# Interface swaps in a minibinder against a CoA-binding domain

Target, a CoA-binding domain-containing protein from Bacteroidota: MGKTLIIGASSDTGRYSYLAAQELLAYGHEIELIGRKPDVIFGKKIETQKKDFEDIDTVTLYISDKFQPEYYKYVVSLNPRRVIFNPGTENPEFEELLIQNDIHVEEACTLVMLKTGQY

Starting minibinder, 83 residues: SEEQKRIIREAFRELQEAADNIDKVIAILKRYIAEHPSLAPLFGAILEVMEELKKAGAHEEEYLKKLFKDFERQLLDIVERNQ

This is the structural model for those sequences.
């Protein structure tokens, strides 16, 4: 069972990505965090650089499509099983690139996936 | 079932109209849970997310409308898969 990488992580408890980190841990998933502001939440460092994480099964996106192009090559290089596009992050260009690289694409709310047993 | 899909579509139409008021959203979800026991696990998952967003203050109307569009798709897919 690999790890979940959250791109768009935040220490702001009102942010959807913060809730996702909390719920992923509550459901027993390991997480890694990339975001704009360095911080530590739930004992995990929010990385501000594109760190070469090992064993990433899932990437879940919490950044809008206009901020995604810098992540195209990076996410493909991680070779996850899937990438989840949370509400407001849908990006046909990125989705097509991922499919071409045999990475599954899901347009879904991560929290709903967790709570319905679909994660 | 087609009946379950119809109920889900109706619920999300109501939720879209109530997206400016998280308390109305919660009330709508509770009503659908009570009226449709076979769908209670699905609506219950949405209710739990809404209660967490309310506690966090993360329930702006535009944001909720985007969530509801995706939630509807997700629930319809689950019901379709389980037939």
């Amino acid at each position: 069972m690999g790890k979940t990488l959250i791109i768009g992580a935040s220490s702001d408890t009102g942010r959807y990505s913060y809730l996702a980190a909390q719920e992923l841990l509550a459901y027993g998933h390991e997480i890694e965090l990339i975001g704009r502001k360095p911080d530590v939440i739930f004992g995990k460092k929010i990385e501000t650089q594109k760190k070469d994480f090992e064993d990433i099964d899932t990437v879940t996106l919490y950044i809008s499509d206009k901020f995604q192009p810098e992540y195209y090559k990076y996410v493909v290089s991680l070779n996850p099983r899937r990438v989840i596009f949370n509400p407001g992050t849908e990006n046909p260009e990125f989705e097509e690139l991922l499919i071409q690289n045999d990475i599954h694409v899901e347009e879904a709310c991560t929290l709903v996936m967790l709570k319905t047993g679909q994660y | 079932s087609e009946e379950q899909k119809r109920i889900i579509r109706e619920a999300f139409r109501e939720l879209q109209e109530a997206a400016d008021n998280i308390d109305k959203v919660i009330a709508i979800l509770k009503r659908y849970i009570a009226e449709h026991p076979s769908l209670a696990p699905l609506f219950g998952a949405i209710l739990e997310v809404m209660e967490e967003l309310k506690k966090a203050g993360a329930h702006e109307e535009e944001y909720l409308k985007k969530l509801f569009k995706d939630f509807e798709r997700q629930l319809l897919d689950i019901v379709e898969r389980n037939q």

The site combines nonpolar surface, including target Y16, P87, C109, L111 and V112, with the charges of E23, E90, E107 and K115. The binder meets it with helices 3 and 4 and the loop between them. All structures and outcomes here come from computation, and none is measured at the bench. Each variant swaps binder residues in the incumbent, the best design so far.

## 1. A45E

A45, in helix 3, rests against target K115. Against the incumbent, A45E likely loses on binding. The variant cannot be placed confidently on the target, so no contacts explain the loss. The starting design stays.

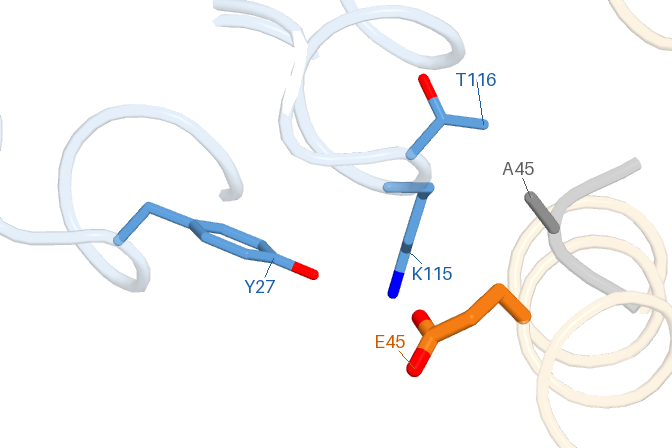
A45E near target Y27, K115 and T116, with the old side chain gray, the new one orange and target residues blue. The close-ups each come from a single predicted structure, whose polar contacts are dashed; the description keeps to bonds found in a majority of the models.

## 2. D70T

D70, in helix 4, touches target P87 and lies near the like charge of E90. The D70T variant, set against the incumbent, is predicted to be a far stronger binder. Threonine keeps P87 and adds target A108, while binder Y63 gains a hydrogen bond to the P87 backbone. Relieved repulsion and a compact fit probably both help. D70T is carried forward.

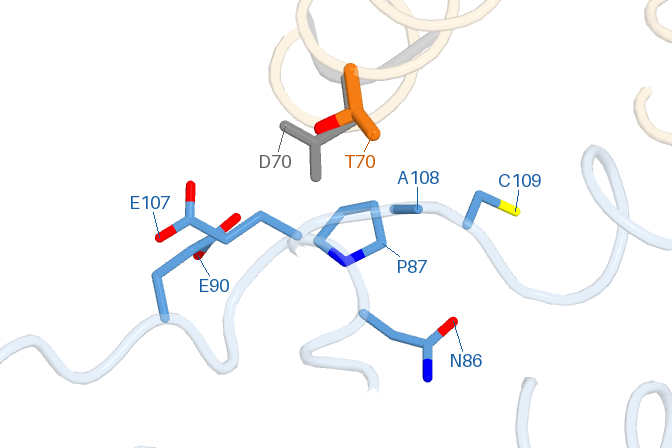
D70T with target P87, E90, E107 and A108.

## 3. R81K

R81, late in helix 4, hydrogen-bonds to target Q118. If R81K is made, the binder is expected to bind about equally well. Lysine only grazes Q118, suggesting that this bond contributes little. The incumbent keeps R81.

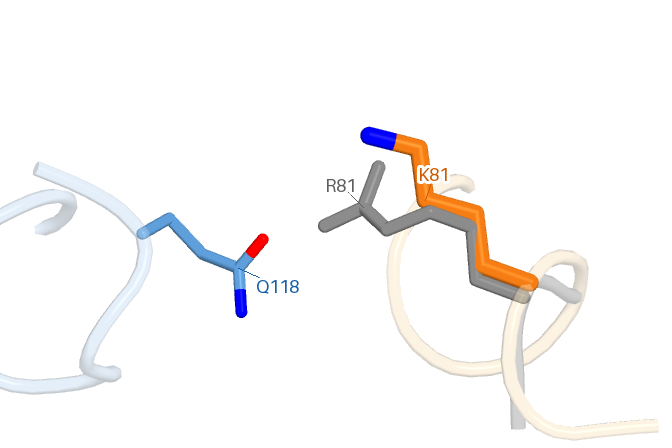
R81K beside target Q118.

## 4. E52N+L75G

E52, in helix 3, forms a salt bridge with target K115 but sits near acidic E23. L75, in helix 4, brushes target V112. The interface after E52N+L75G is plausibly far less stable. N52 meets target L19 and G75 has no lasting contact. Binder I46 loses target V112, V49 loses K115, and A58 loses its backbone hydrogen bond to Y16. Glycine may loosen helix 4, though neither swap is isolated. Both are dropped.

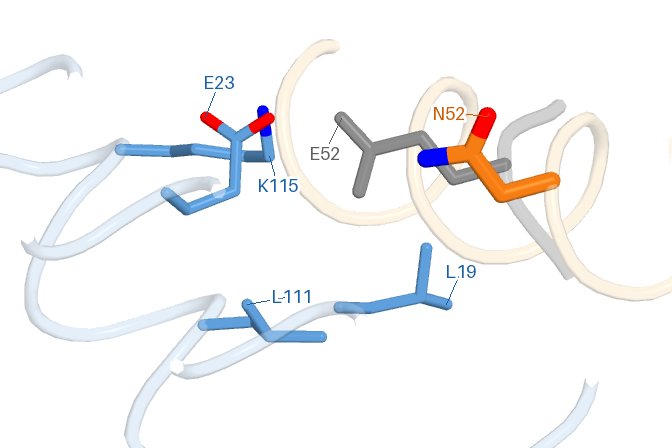
E52N with target L19, E23, L111 and K115.

## 5. F71Q

F71, in helix 4, covers target C109 and V112. Against the incumbent, F71Q likely loses heavily on binding. Glutamine retains only V112, and other contacts shift, with binder I46 leaving V112 and Y63 losing its hydrogen bond. A polar amide probably suits this nonpolar patch poorly, since burial costs it bonds to water. F71 stays.

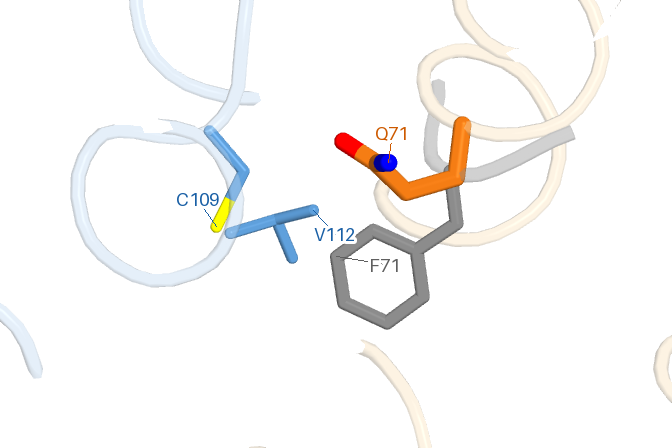
F71Q facing target C109 and V112.

## 6. L53I+Q74W

L53, in helix 3, leans on target Y16. Q74, in helix 4, touches target A108, C109 and V112 and hydrogen-bonds to the C109 backbone. The L53I+Q74W variant is modelled as roughly equivalent to the incumbent. I53 keeps Y16. W74 gives up C109 but reaches target M113, T116 and Q118, while binder I78 loses the latter two. Gains and losses may cancel, and neither swap is kept.

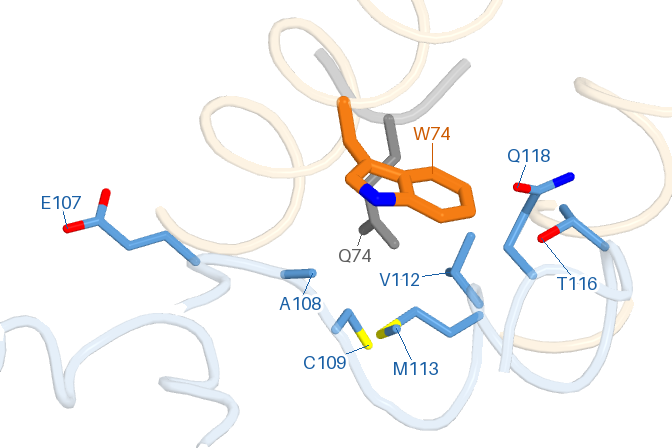
Q74W with target A108, C109, V112, M113, T116 and Q118.

## 7. I78K

I78, in helix 4, lies against target T116 and Q118. With I78K, the binder is predicted to bind worse. Lysine keeps Q118 and hydrogen-bonds to the T116 backbone, but binder R81 loses its bond to Q118. New polar contacts apparently do not replace isoleucine's nonpolar packing. I78 stays.

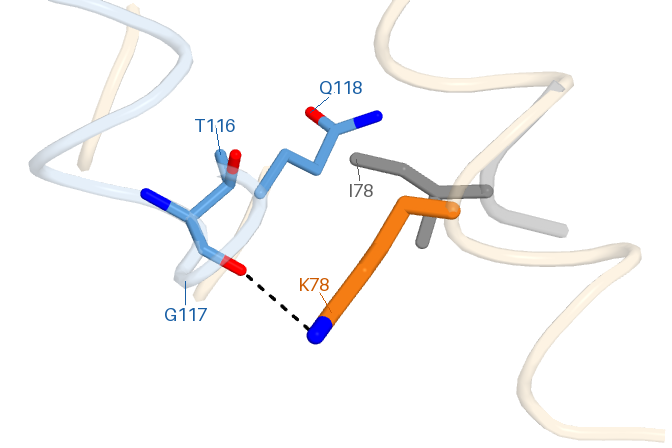
I78K near target T116, G117 and Q118.

## 8. E52H+F71M

E52 sits by target E23 and K115, and F71 covers target C109 and V112. The interface after E52H+F71M is plausibly about as stable as before. Histidine only skims both charges. Methionine keeps V112, while binder L67 shifts from target Y16 to C109. Losing repulsion may offset losing the salt bridge, and methionine preserves nonpolar character. The incumbent is unchanged.

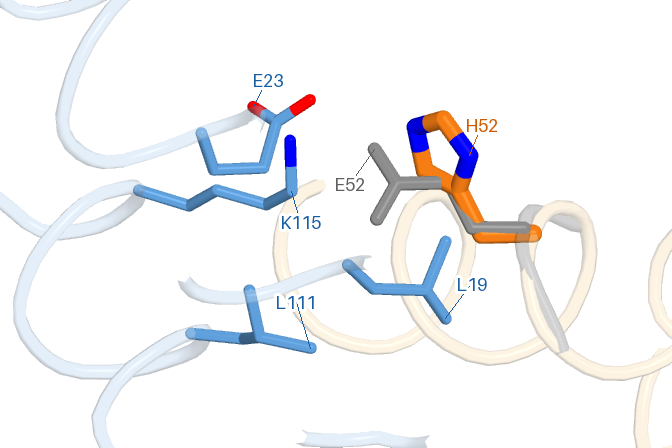
E52H with target L19, E23, L111 and K115.

## 9. T70L

T70 fits against target P87 and A108. Against the incumbent, T70L likely loses on binding by a wide margin. Leucine adds target E107, but binder Y63 loses its hydrogen bond, L67 leaves target Y16, and Q74 loses its packing against C109. The larger side chain may wedge helix 4 out of position. T70 stays.

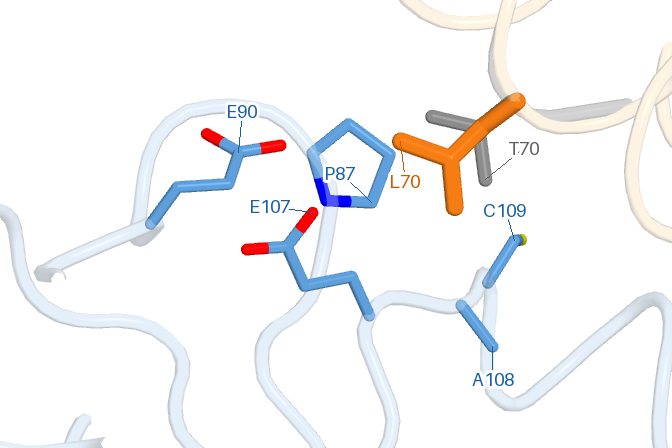
T70L with target P87, E107, A108 and C109.

## 10. K66Y+L75W

In helix 4, K66 grazes target P87 and G88, and L75 grazes V112. The K66Y+L75W variant is computed to be a far weaker binder than the incumbent. No reliable bound arrangement emerges. Added aromatic bulk may disturb the fold or the fit, but there are no contacts to show which swap matters. Both are dropped.

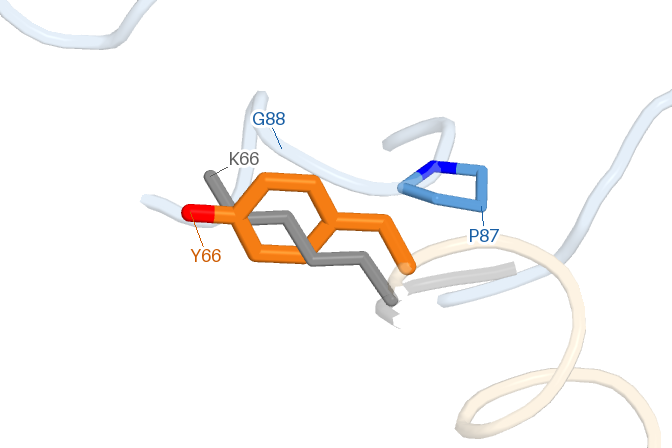
K66Y beside target P87 and G88.

## 11. Y63L+Q74A

Y63, in helix 4, spans target Y16 and P87 and hydrogen-bonds to the P87 backbone. Q74 engages target A108, C109 and V112. If Y63L+Q74A is made, the binder is expected to bind much worse. L63 keeps only Y16, and A74 scarcely reaches V112. Both positions shed packing and a hydrogen bond, which probably explains the loss, though their shares are unknown. Neither swap is kept.

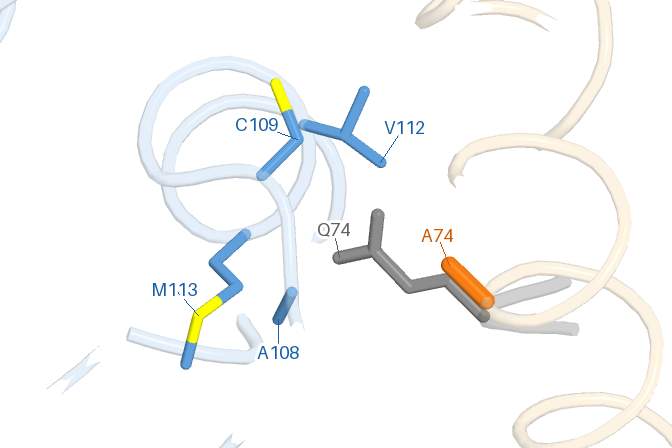
Q74A with target A108, C109, V112 and M113.

## 12. L67V

L67, in helix 4, contacts target Y16 and P87. The interface after L67V is plausibly less stable. Valine touches only P87. Its shorter reach and weaker preference for helices may both contribute. L67 stays.

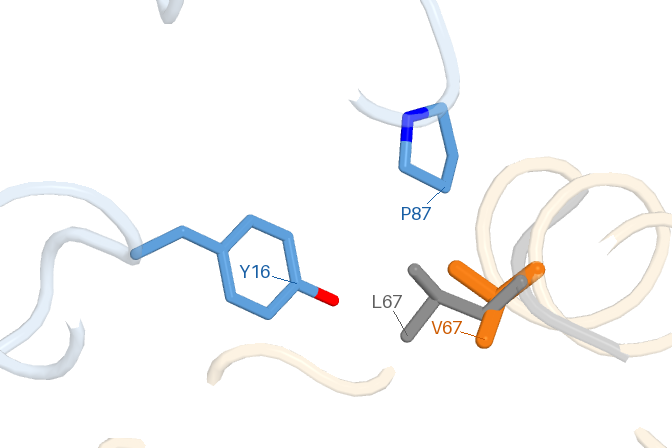
L67V near target Y16 and P87.

## 13. R73K

R73, in helix 4, hydrogen-bonds to the backbone of target E107. Against the incumbent, R73K likely ties on binding. Lysine makes no persistent target contact, so the arginine's bond appears dispensable. The incumbent keeps R73.

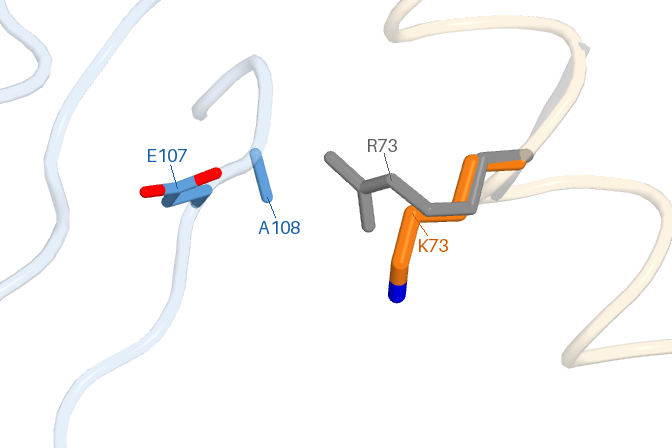
R73K beside target E107 and A108.

## 14. A58L

A58, in the connecting loop, touches target Y16 and hydrogen-bonds to it through the backbone. The A58L variant, set against the incumbent, is predicted to be a stronger binder. Leucine preserves both interactions and extends over target G14 and R15, probably burying surface that alanine leaves open. A58L joins D70T in the incumbent.

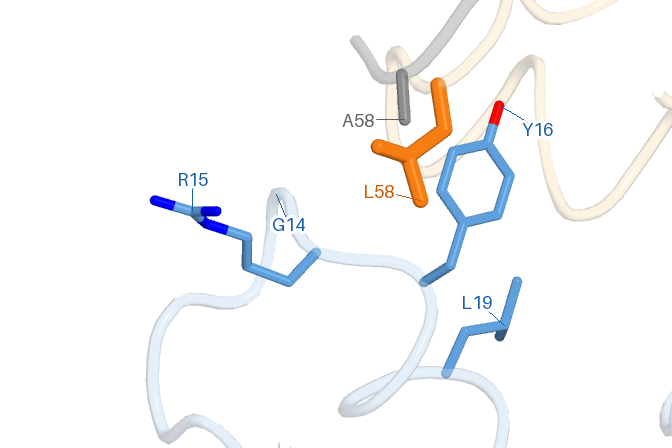
A58L with target G14, R15, Y16 and L19.

## 15. L67W+R81S

L67 now touches only target P87, and R81 hydrogen-bonds to target Q118. With L67W+R81S, the binder is predicted to bind far worse. Tryptophan spans target Y16, P87 and C109, but binder Y63 loses both Y16 and its hydrogen bond. Serine has no stable contact. Since R81K is tolerated, crowding by tryptophan is the likelier cause, although it is not tested alone. Both are dropped.

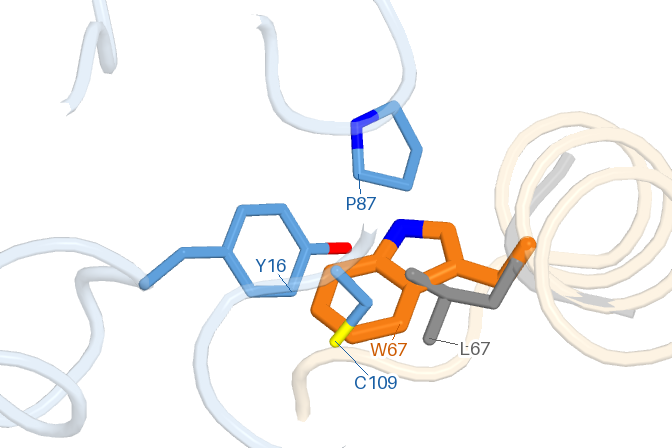
L67W with target Y16, P87 and C109.

## 16. E52L+F71A

E52 pairs with target K115 while pressing against E23, and F71 covers target C109 and V112. The interface after E52L+F71A is plausibly more stable. Leucine forgoes the salt bridge and touches E23 without repulsion. Alanine hardly reaches V112, but binder L67 picks up C109 and A45 adds target T116. Binder Y63 loses its hydrogen bond. Charge relief and repacking may both help, and neither swap can be credited alone. Both enter the incumbent.

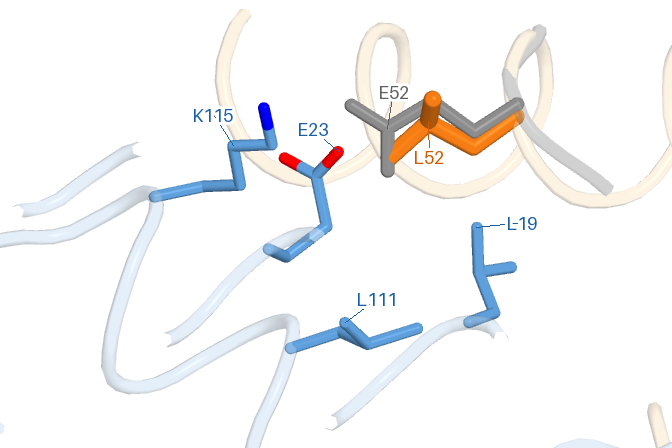
E52L with target L19, E23, L111 and K115.

## 17. A45E+L67F

A45 now rests on target K115 and T116, and L67 on target C109. Against the incumbent, A45E+L67F likely loses heavily on binding. Both new residues keep those partners, and phenylalanine adds target V112, so the contacts do not explain the result. A45E is unfavorable alone in variant 1, and bulk at 67 may add to the cost. Neither is kept.

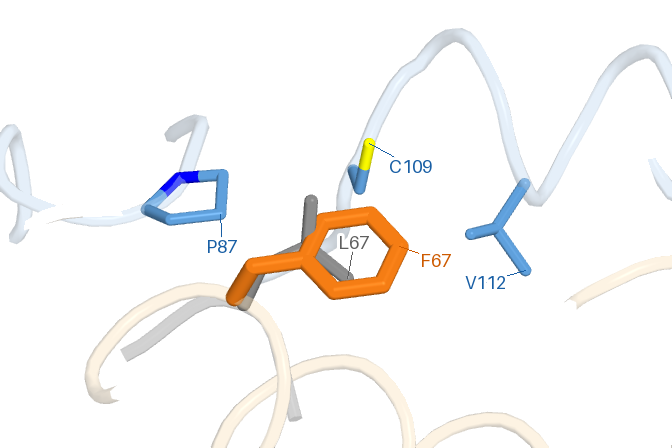
L67F with target P87, C109 and V112.

## The best design

The final incumbent, E52L+A58L+D70T+F71A, has a confidently modelled interface and is predicted to bind far better than the start.

Final sequence: SEEQKRIIREAFRELQEAADNIDKVIAILKRYIAEHPSLAPLFGAILEVMELLKKAGLHEEEYLKKLFKTAERQLLDIVERNQ

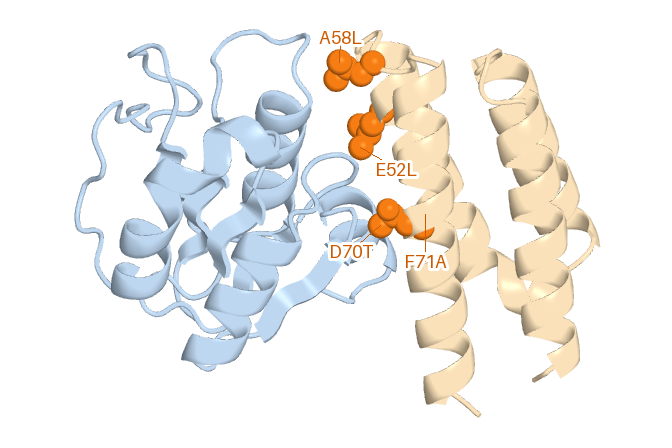
The final complex, with the target pale blue, the binder pale orange and side chains that differ from the start as orange spheres.

## What this target wants

The predictions favor uncharged side chains opposite the target's E90 and E23. The clearest case is binder position 70, where compact threonine far outperforms both aspartate and leucine. Leucine at 52 fits the same idea, though it is tested only alongside F71A.

Nonpolar packing carries much of the modelled interface. Binder A45, I46 and V49 meet the target helix around V112 and K115, L53 and L58 flank target Y16, and I78 covers T116 and Q118. Leucine is favored at both 58 and 67. Position 71 appears to need nonpolar character more than size, at least when 52 also changes. Binder Y63 and Q74 supply broad contacts and are best not trimmed together, although the hydrogen bond of either can be lost without an overall penalty. R73 and R81 each tolerate lysine.

The predictions disfavor glutamate at 45, valine at 67, glutamine at 71 and lysine at 78. With less certainty, since they come in paired swaps, they also disfavor aromatics at 66 or 67 and glycine or tryptophan at 75.